User: How can a nanobody grip a site made largely of aromatic and aliphatic side chains, where burying oily surface pays but burying an unpaired polar group costs? The target is an ABC transporter domain-containing protein.

Target sequence: MSVLAAEHLHLTFPKQIVPVLQDINLKIAEGSLTVILGESGCGKTTLLNILAGFQAPSLGRITLDHEVVTAPDARRAVVFQDHALLPWLNVSENIGFALQLKGLKAQEIQQQVDAILKIVGLSHVAQANIWELSGGMKQRVGIARALISHAAFILLDEPFAALDAFTRETMQQLVLDLWIEQNKSFFLITHEIEEALLLSNQLVLMTARPGKIVETLKLDFADRYNQGESIRAIKSDPKFIQLREQLFERLRVQKQAGHEVAV

Starting nanobody: DVQLVESGGGLVQAGGSLGLSCAASGTQDEFNFRGWYRQAPGKQREMVATSFDDDSAHYADSAKGRFTISRDNAKNTVYLQMNSLKPEDTAVYYCNYFVVFANLGFAMYWGQGTQVTVSS

The two are predicted to dock like this:
């Protein structure tokens, strides 16, 4: 069972006094749902980039199964907020593009793409142009590209921030279904409190300036979904509502404190 | 990290020519695609030309025969030569570098854009 870990991570950009990240320690177990919640500018995206191997830390390290990793590799797949779909390629071609670059034969690629399209519920648009898709469908294509890698860890950078509320909930349900059915590990960053509560069994709270982990919560809402409880019922639970309100107040206070320090 | 610097935009008369360049700097020096997009006022950003690793190119229909994309891998620079310019070519032109990482993530890097204005 794989573990992706950040060990004593620091990041300070040249000529800056306040670190972007200060002493980040985090373990992401295979099969987990880990969410980073914090204010804009708290270093969430920077942390994701370091975990993905796009950015080197100033101090500390990233390990995968206790081995230091410093670059992107196939064990981790990334989905960005801007899904980065190629407009000259149709849906199937976008999903299978990385396999084409690896030199797989067209029939092999099509078989894998067809399977992934079924999983993400896009078989009916396999030949559609990207501009014909809704925002939610475009995100499903981006997730499908990540799934075709068979990576154990999927890292998502605010994947649903630009979507309307109904579409966002549908996409959140997709993530839960993939976690259950495909046994995938998800690491997601968000500033959306309900999303963080719903999509995590490990919720990590970060402050800004410097970016630090201030608390880690163990939650069971995703497990309740897995046991058959509807998302609507989970969100209506007084425990969920109370946590949402508590987290809202904590983020509001943190935003005020961060502005005072940055002056 | 990757920074893209565009140059070569400006004002030109219809029928004229303009050459754009975009240099990339940073820790990433291999990309699967390098290209140009444009966005006219009130319109969506559209692909103009894309250069592939094997030196082949793909052009939008509006650019075929008039625009030529090329690159200098040693300088990590992509060029767009625009000939026979028309007023409808007026737009902000963005260079775009694209990479597929080993983790099968994709990144698209964008420049700040350079204005091209074609007067009638």

Reply: It needs matching shape and chemistry, and it starts without a reliable pose. All structures and binding changes here are computed predictions, not measurements. Numbering runs sequentially along each chain, following no antibody scheme.

User: What do the binder edits Thr50→Ile and Phe98→Ile do to the interaction?

Reply: They tighten the predicted interaction, making this design the incumbent, the base for further edits. A pose emerges with Ile50 in CDR2 and Ile98 in CDR3 against target Trp88. Branched hydrocarbons plausibly suit its indole ring, though neither edit is isolated.

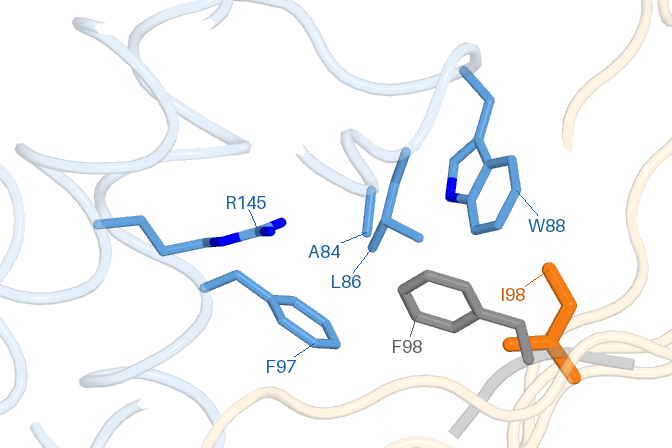
Phe98→Ile near target Leu86 and Trp88, with the old side chain gray, the new orange and target residues blue. The close-ups each come from a single predicted structure, whose polar contacts are dashed; a bond that most other predictions lack is treated as absent in the text.

User: Do Phe52→Gly, Gly105→Asp and Phe106→Ser raise binding?

Reply: No, predicted binding falls sharply. In the incumbent, Phe52 meets target Trp88, and Phe106 covers target Ala84, Leu86, Phe97 and Arg145. Removing both rings while adding charge near target Phe54 and Phe80 may explain why no credible pose remains.

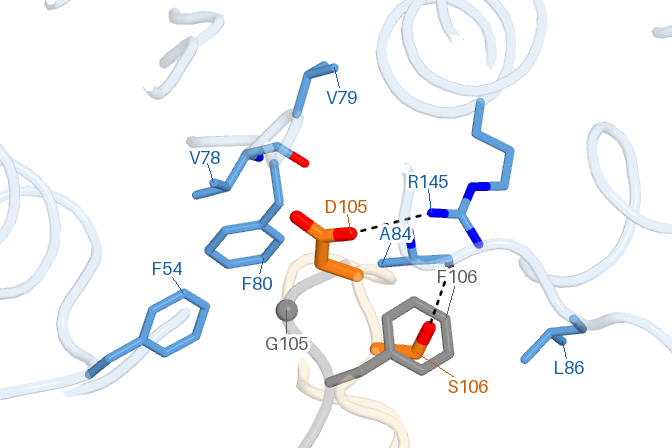
Phe106→Ser and Gly105→Asp near target Phe54, Phe80, Leu86 and Arg145.

User: Are Phe33→Tyr and Val100→Ile bad news for binding?

Reply: Yes, modelled binding drops. The incumbent's Phe33, in CDR1, touches target Leu86, Trp88 and Phe97, while its Val100 meets target Phe97 and Leu101. The pose becomes uncertain, and these contacts don't explain why.

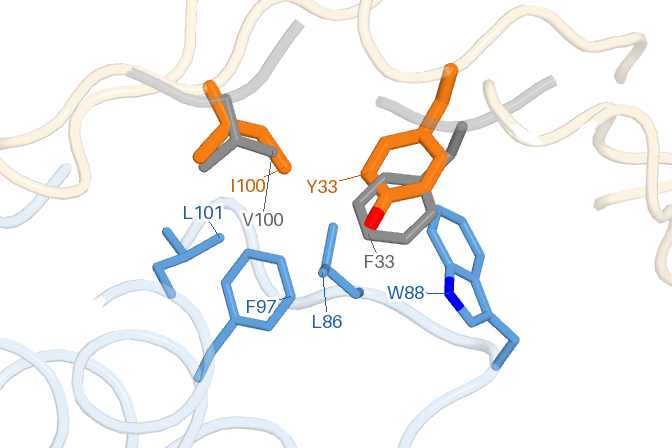
Phe33→Tyr and Val100→Ile near target Leu86, Trp88, Phe97 and Leu101.

User: Should I prioritize His58→Tyr, Val100→Ile and Met108→Phe?

Reply: Yes, expected binding rises, and all three carry forward. Tyr58 keeps contact with target Trp88, and Ile100 keeps target Phe97 but loses Leu101. Phe108 reaches target Ala84, where methionine had no stable partner, and framework Met47 gains target Pro87 and Trp88. Broader nonpolar coverage may be the benefit.

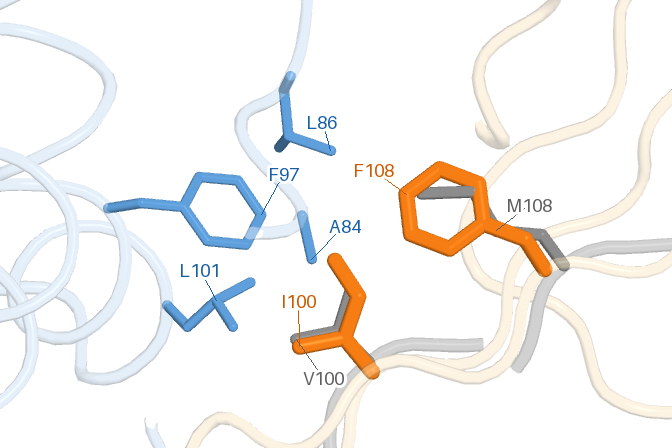
Val100→Ile and Met108→Phe near target Ala84, Leu86, Phe97 and Leu101.

User: What does Ala107→Leu do to the interaction?

Reply: It tightens the computed interaction and is kept. Neither side chain touches the target consistently, although neighbouring Phe106 gains contact with target Phe97. The effect may be indirect, through the shape of CDR3.

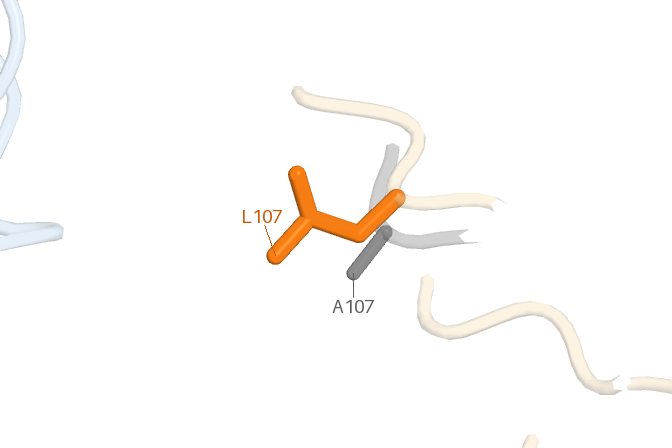
Ala107→Leu, with no target residue close enough to draw.

User: Do Ile50→Leu, Ala102→Tyr, Gly105→Met and Phe106→Asp raise binding?

Reply: No, they greatly lower predicted binding. No dependable pose survives, whereas the incumbent sets Ile50 against target Trp88 and Ala102 against target Asp73. Putting a carboxylate in the largely oily surroundings of binder Phe106 is one suspect among four edits.

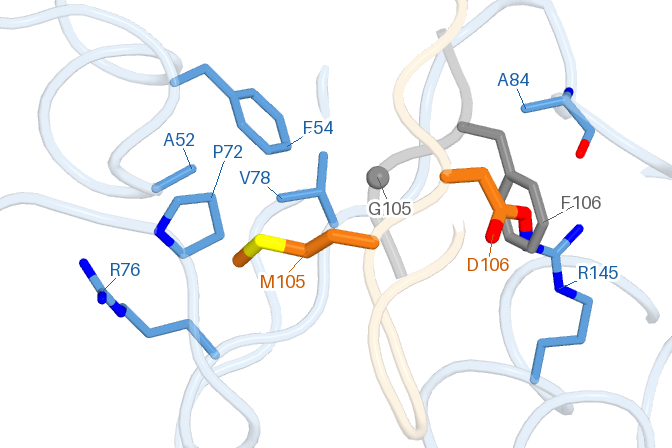
Phe106→Asp and Gly105→Met near target Phe54, Val78, Ala84 and Arg145.

User: Are Ile50→Thr, Leu104→Asn and Phe106→Leu bad news?

Reply: Yes, modelled binding weakens. Thr50 still meets target Trp88, but Asn104 gives up leucine's contacts with target Ala98 and Arg145, and Leu106 loses target Ala84. Binder Met47 and Ile98 also leave target Trp88. These losses apparently outweigh new packing on target Leu86 and Leu101.

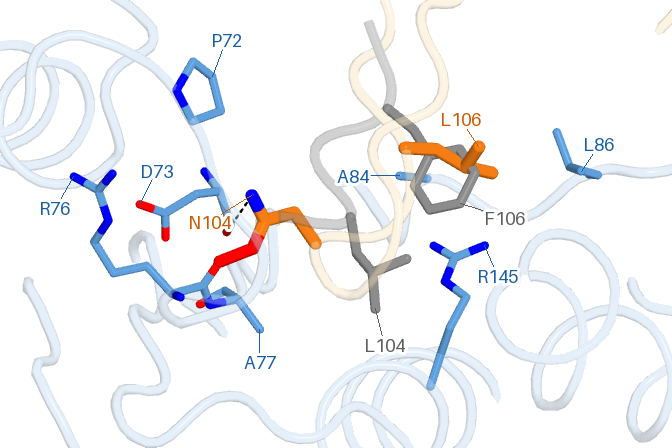
Phe106→Leu and Leu104→Asn near target Asp73, Ala84, Leu86 and Arg145.

User: Should I prioritize Phe33→Val, Asn103→Asp and Phe108→Leu?

Reply: No, expected binding falls steeply, and the pose is unresolved. The incumbent's Asn103 hydrogen-bonds to the backbone of target Ala52, and aspartate's side chain cannot donate such a bond. The rings touching target Trp88, Phe97 and Ala84 go too, so the cause may be shared.

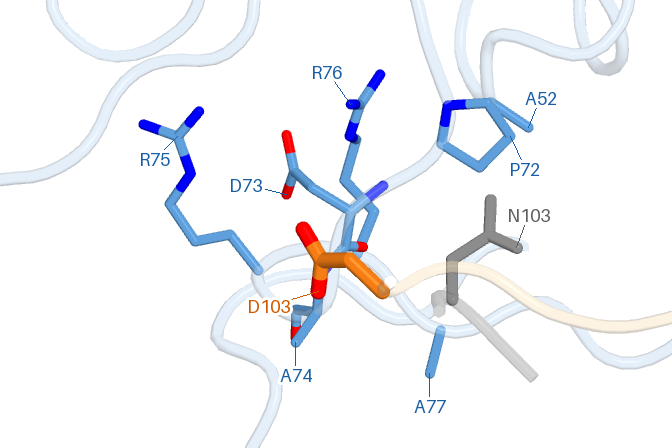
Asn103→Asp, laid onto the earlier design's pose, near target Ala52, Pro72 and Asp73.

User: How do Phe33→Tyr, Ile50→Thr, Leu104→Gly and Phe106→Pro affect the interaction?

Reply: They tighten it in the prediction, giving a new incumbent. Tyr33 and Thr50 stay on target Trp88, Pro106 retains target Leu86 and Arg145, and Gly104 only grazes the helix that leucine rested on. Leu107 gains target Phe54, and Asn103 moves its hydrogen bond from target Ala52 to the Arg76 backbone. Flexible glycine and rigid proline may reshape CDR3, but no single edit can take the credit.

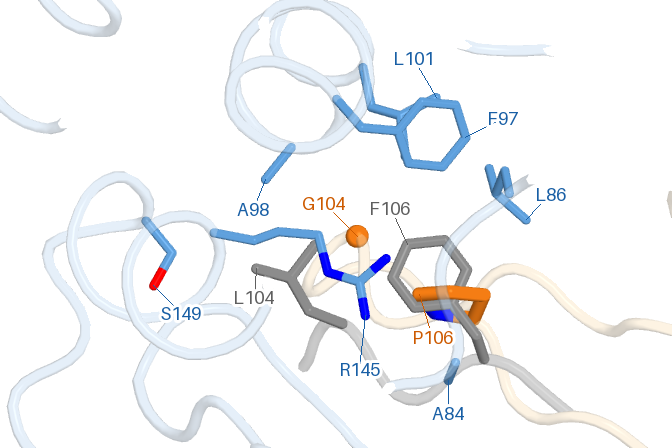
Phe106→Pro and Leu104→Gly near target Leu86, Phe97, Ala98 and Arg145.

User: Do Phe52→Met, Asn103→Leu and Gly104→Asp raise binding?

Reply: No, computed binding is much lower. Met52 still touches target Trp88, but Leu103 loses asparagine's hydrogen bond and shifts to target Lys102. Asp104 lies against target Asp73, where like charges may repel.

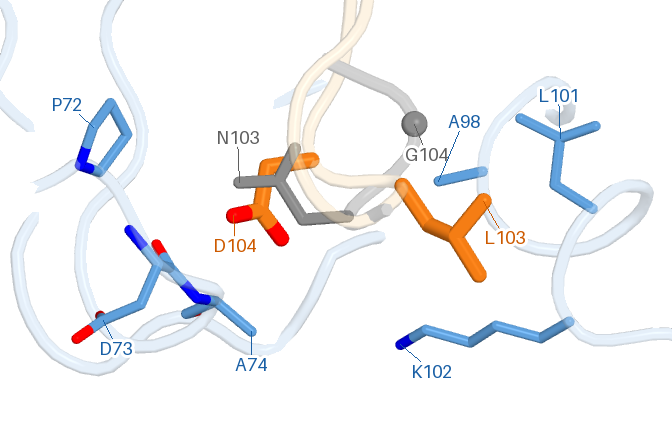
Asn103→Leu and Gly104→Asp near target Asp73 and Lys102, with the old binder laid onto the new pose.

User: Is Thr50→Ser bad news?

Reply: Yes, very bad for predicted binding. Serine keeps the hydroxyl but lacks threonine's methyl group, and the pose becomes unreliable. Since threonine and isoleucine both sit against target Trp88, a β-branched side chain seems to fit here.

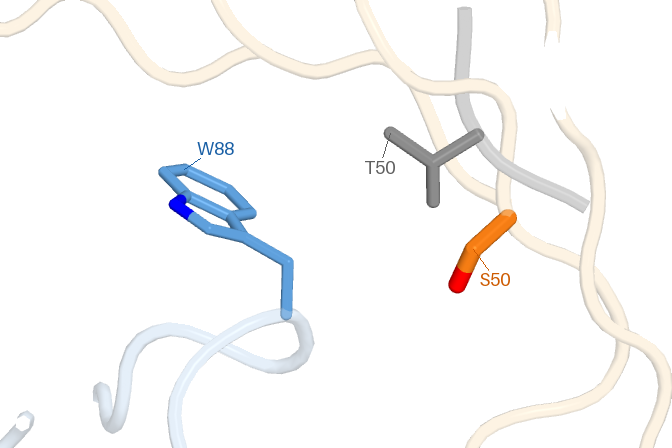
Thr50→Ser beside target Trp88.

User: Should I prioritize Tyr58→Arg and Ile98→Met?

Reply: No, expected binding drops heavily. Yet Arg58 stays against target Trp88 and adds a hydrogen bond to its backbone, while Met98 presses on target Leu86 and Trp88, which isoleucine only brushes. The contacts don't account for this loss.

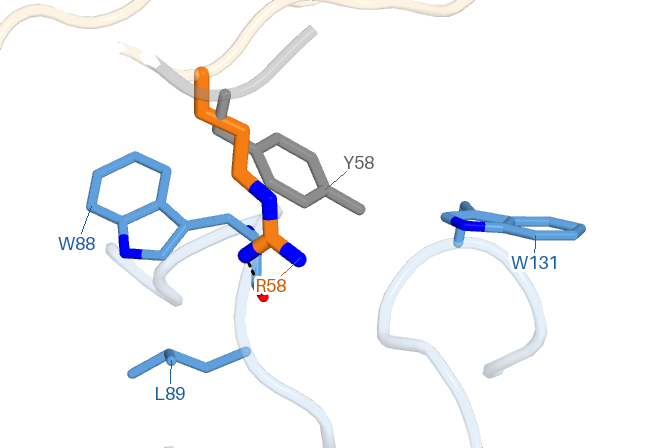
Tyr58→Arg near target Trp88, Leu89 and Trp131.

User: What do Phe52→Tyr and Ile98→Phe do to the interaction?

Reply: They loosen the modelled interaction greatly, leaving no trustworthy pose. One adds a hydroxyl to a ring lying against target Trp88. The other restores the starting bulk near target Leu86 and Trp88, possibly crowding them.

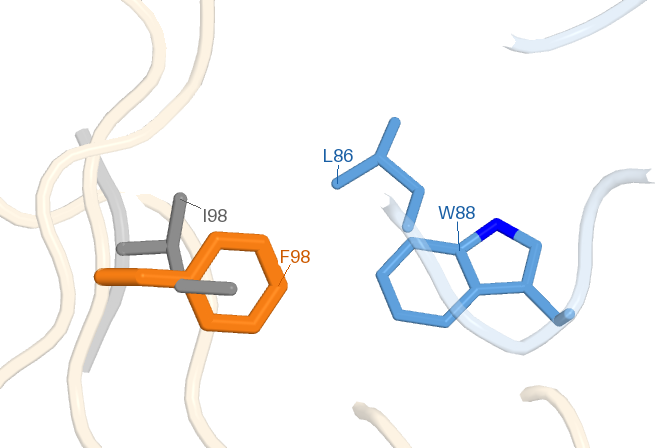
Ile98→Phe near target Leu86 and Trp88.

User: Do Asp55→Gly and Gly105→Gln raise binding?

Reply: They are predicted to, and both join the incumbent. Where Gly105 had no lasting contact, Gln105 lies against target Phe54, Val78 and Phe80 and hydrogen-bonds to the Val78 backbone. Its methylenes and neutral amide plausibly suit a strand flanked by rings. Binder position 55 has no stable contact either way, but could contribute indirectly.

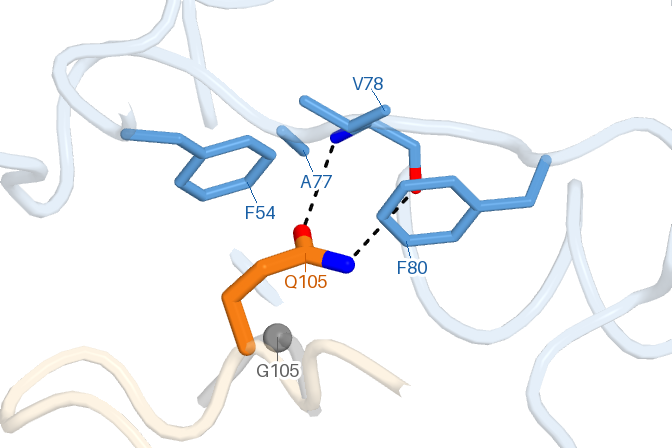
Gly105→Gln near target Phe54, Ala77, Val78 and Phe80.

User: Are Glu30→Asp, Ala57→Thr and Val99→Ala bad news?

Reply: Neither good nor bad: computed binding is about level, so the incumbent stays. None of these positions engages the target steadily, before or after. Binder Ile98 and Pro106 gain packing around target Leu86, without evident benefit.

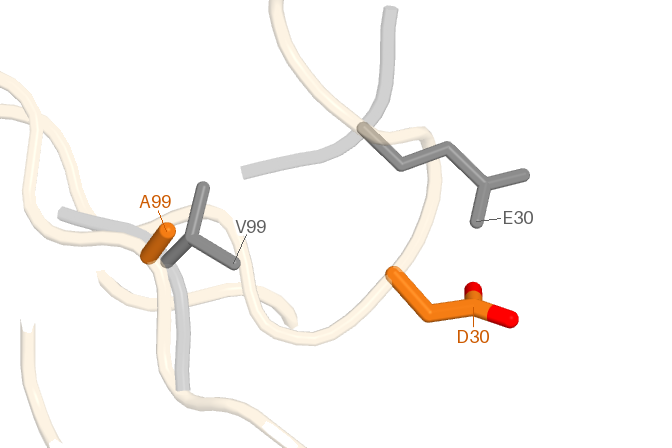
Glu30→Asp and Val99→Ala, with the old binder laid onto the new pose and no target residue close enough to draw.

User: Should I prioritize Tyr58→Arg, Gly104→Asn, Leu107→Pro and Phe108→Ile?

Reply: No, predicted binding plunges, with no convincing pose. The incumbent's Tyr58 meets target Trp88, its Leu107 target Phe54 and Phe80, and its Phe108 target Ala84 and Leu86. The edits may disturb all three hydrophobic patches at once, while adding a side chain where Gly104 skims the target helix.

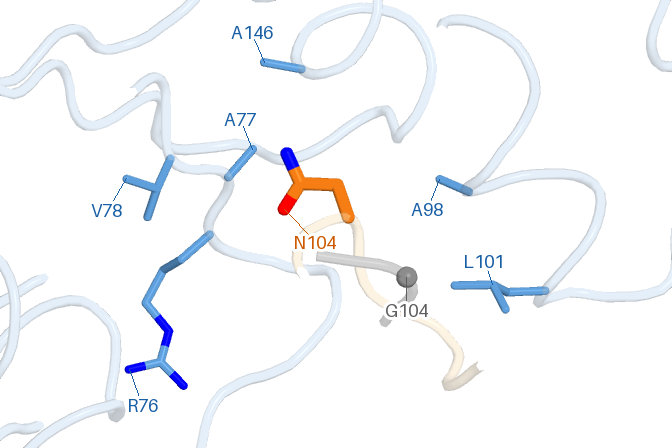
Gly104→Asn near target Arg76, Val78, Ala98 and Leu101.

User: What does Phe52→Tyr alone do to the interaction?

Reply: It loosens the predicted interaction and is not kept. Both rings contact target Trp88, so the hydroxyl may be costly to bury. The larger loss alongside Ile98→Phe suggests that edit also hurts, although the incumbents differ.

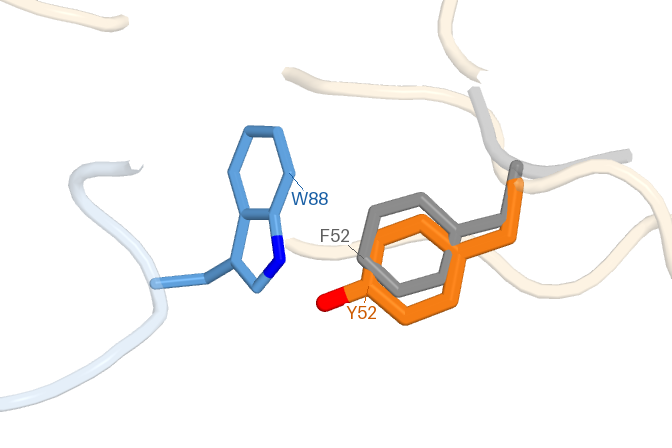
Phe52→Tyr beside target Trp88.

User: Which design is best overall?

Reply: The one that adds Asp55→Gly and Gly105→Gln. It also carries Phe33→Tyr, His58→Tyr, Phe98→Ile, Val100→Ile, Leu104→Gly, Phe106→Pro, Ala107→Leu and Met108→Phe, with position 50 back at threonine. Its predicted binding is far better than the start's, and its interface is confidently modelled.

Its sequence: DVQLVESGGGLVQAGGSLGLSCAASGTQDEFNYRGWYRQAPGKQREMVATSFDDGSAYYADSAKGRFTISRDNAKNTVYLQMNSLKPEDTAVYYCNYIVIFANGQPLFYWGQGTQVTVSS

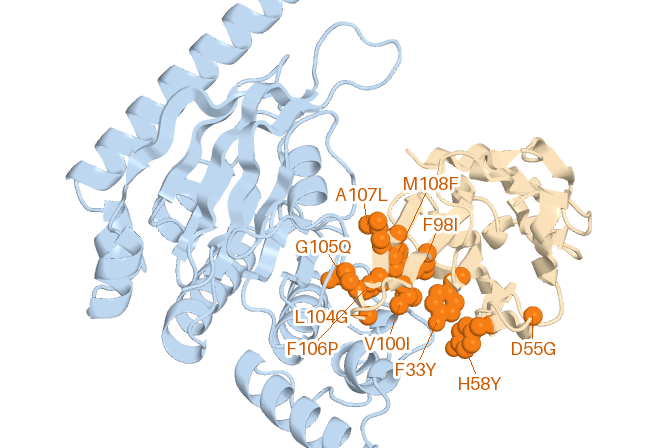
The final complex, with the target pale blue, the binder pale orange and side chains that differ from the start as orange spheres.

User: What does this target want from a binder?

Reply: The predictions favor surrounding target Trp88 with aromatic Tyr33, Phe52 and Tyr58 plus β-branched Thr50, with compact Ile98 nearby and framework Tyr37 and Met47 on target Pro87.

In CDR3 they favor hydrophobic cover: Ile100 on target Phe97, Phe101 and Leu107 around target Phe54, and Phe108 on target Ala84 and Leu86. Neutral amides at binder 103 and 105 bond to the backbone of target Asp73 and Val78, while Gly104 accompanies Pro106, which rests on target Arg145.

Single edits argue against binder Ser50 and Tyr52. Less certainly, because they come in combinations, the predictions disfavor Arg58, Phe98 and aspartate anywhere from binder position 103 to 106.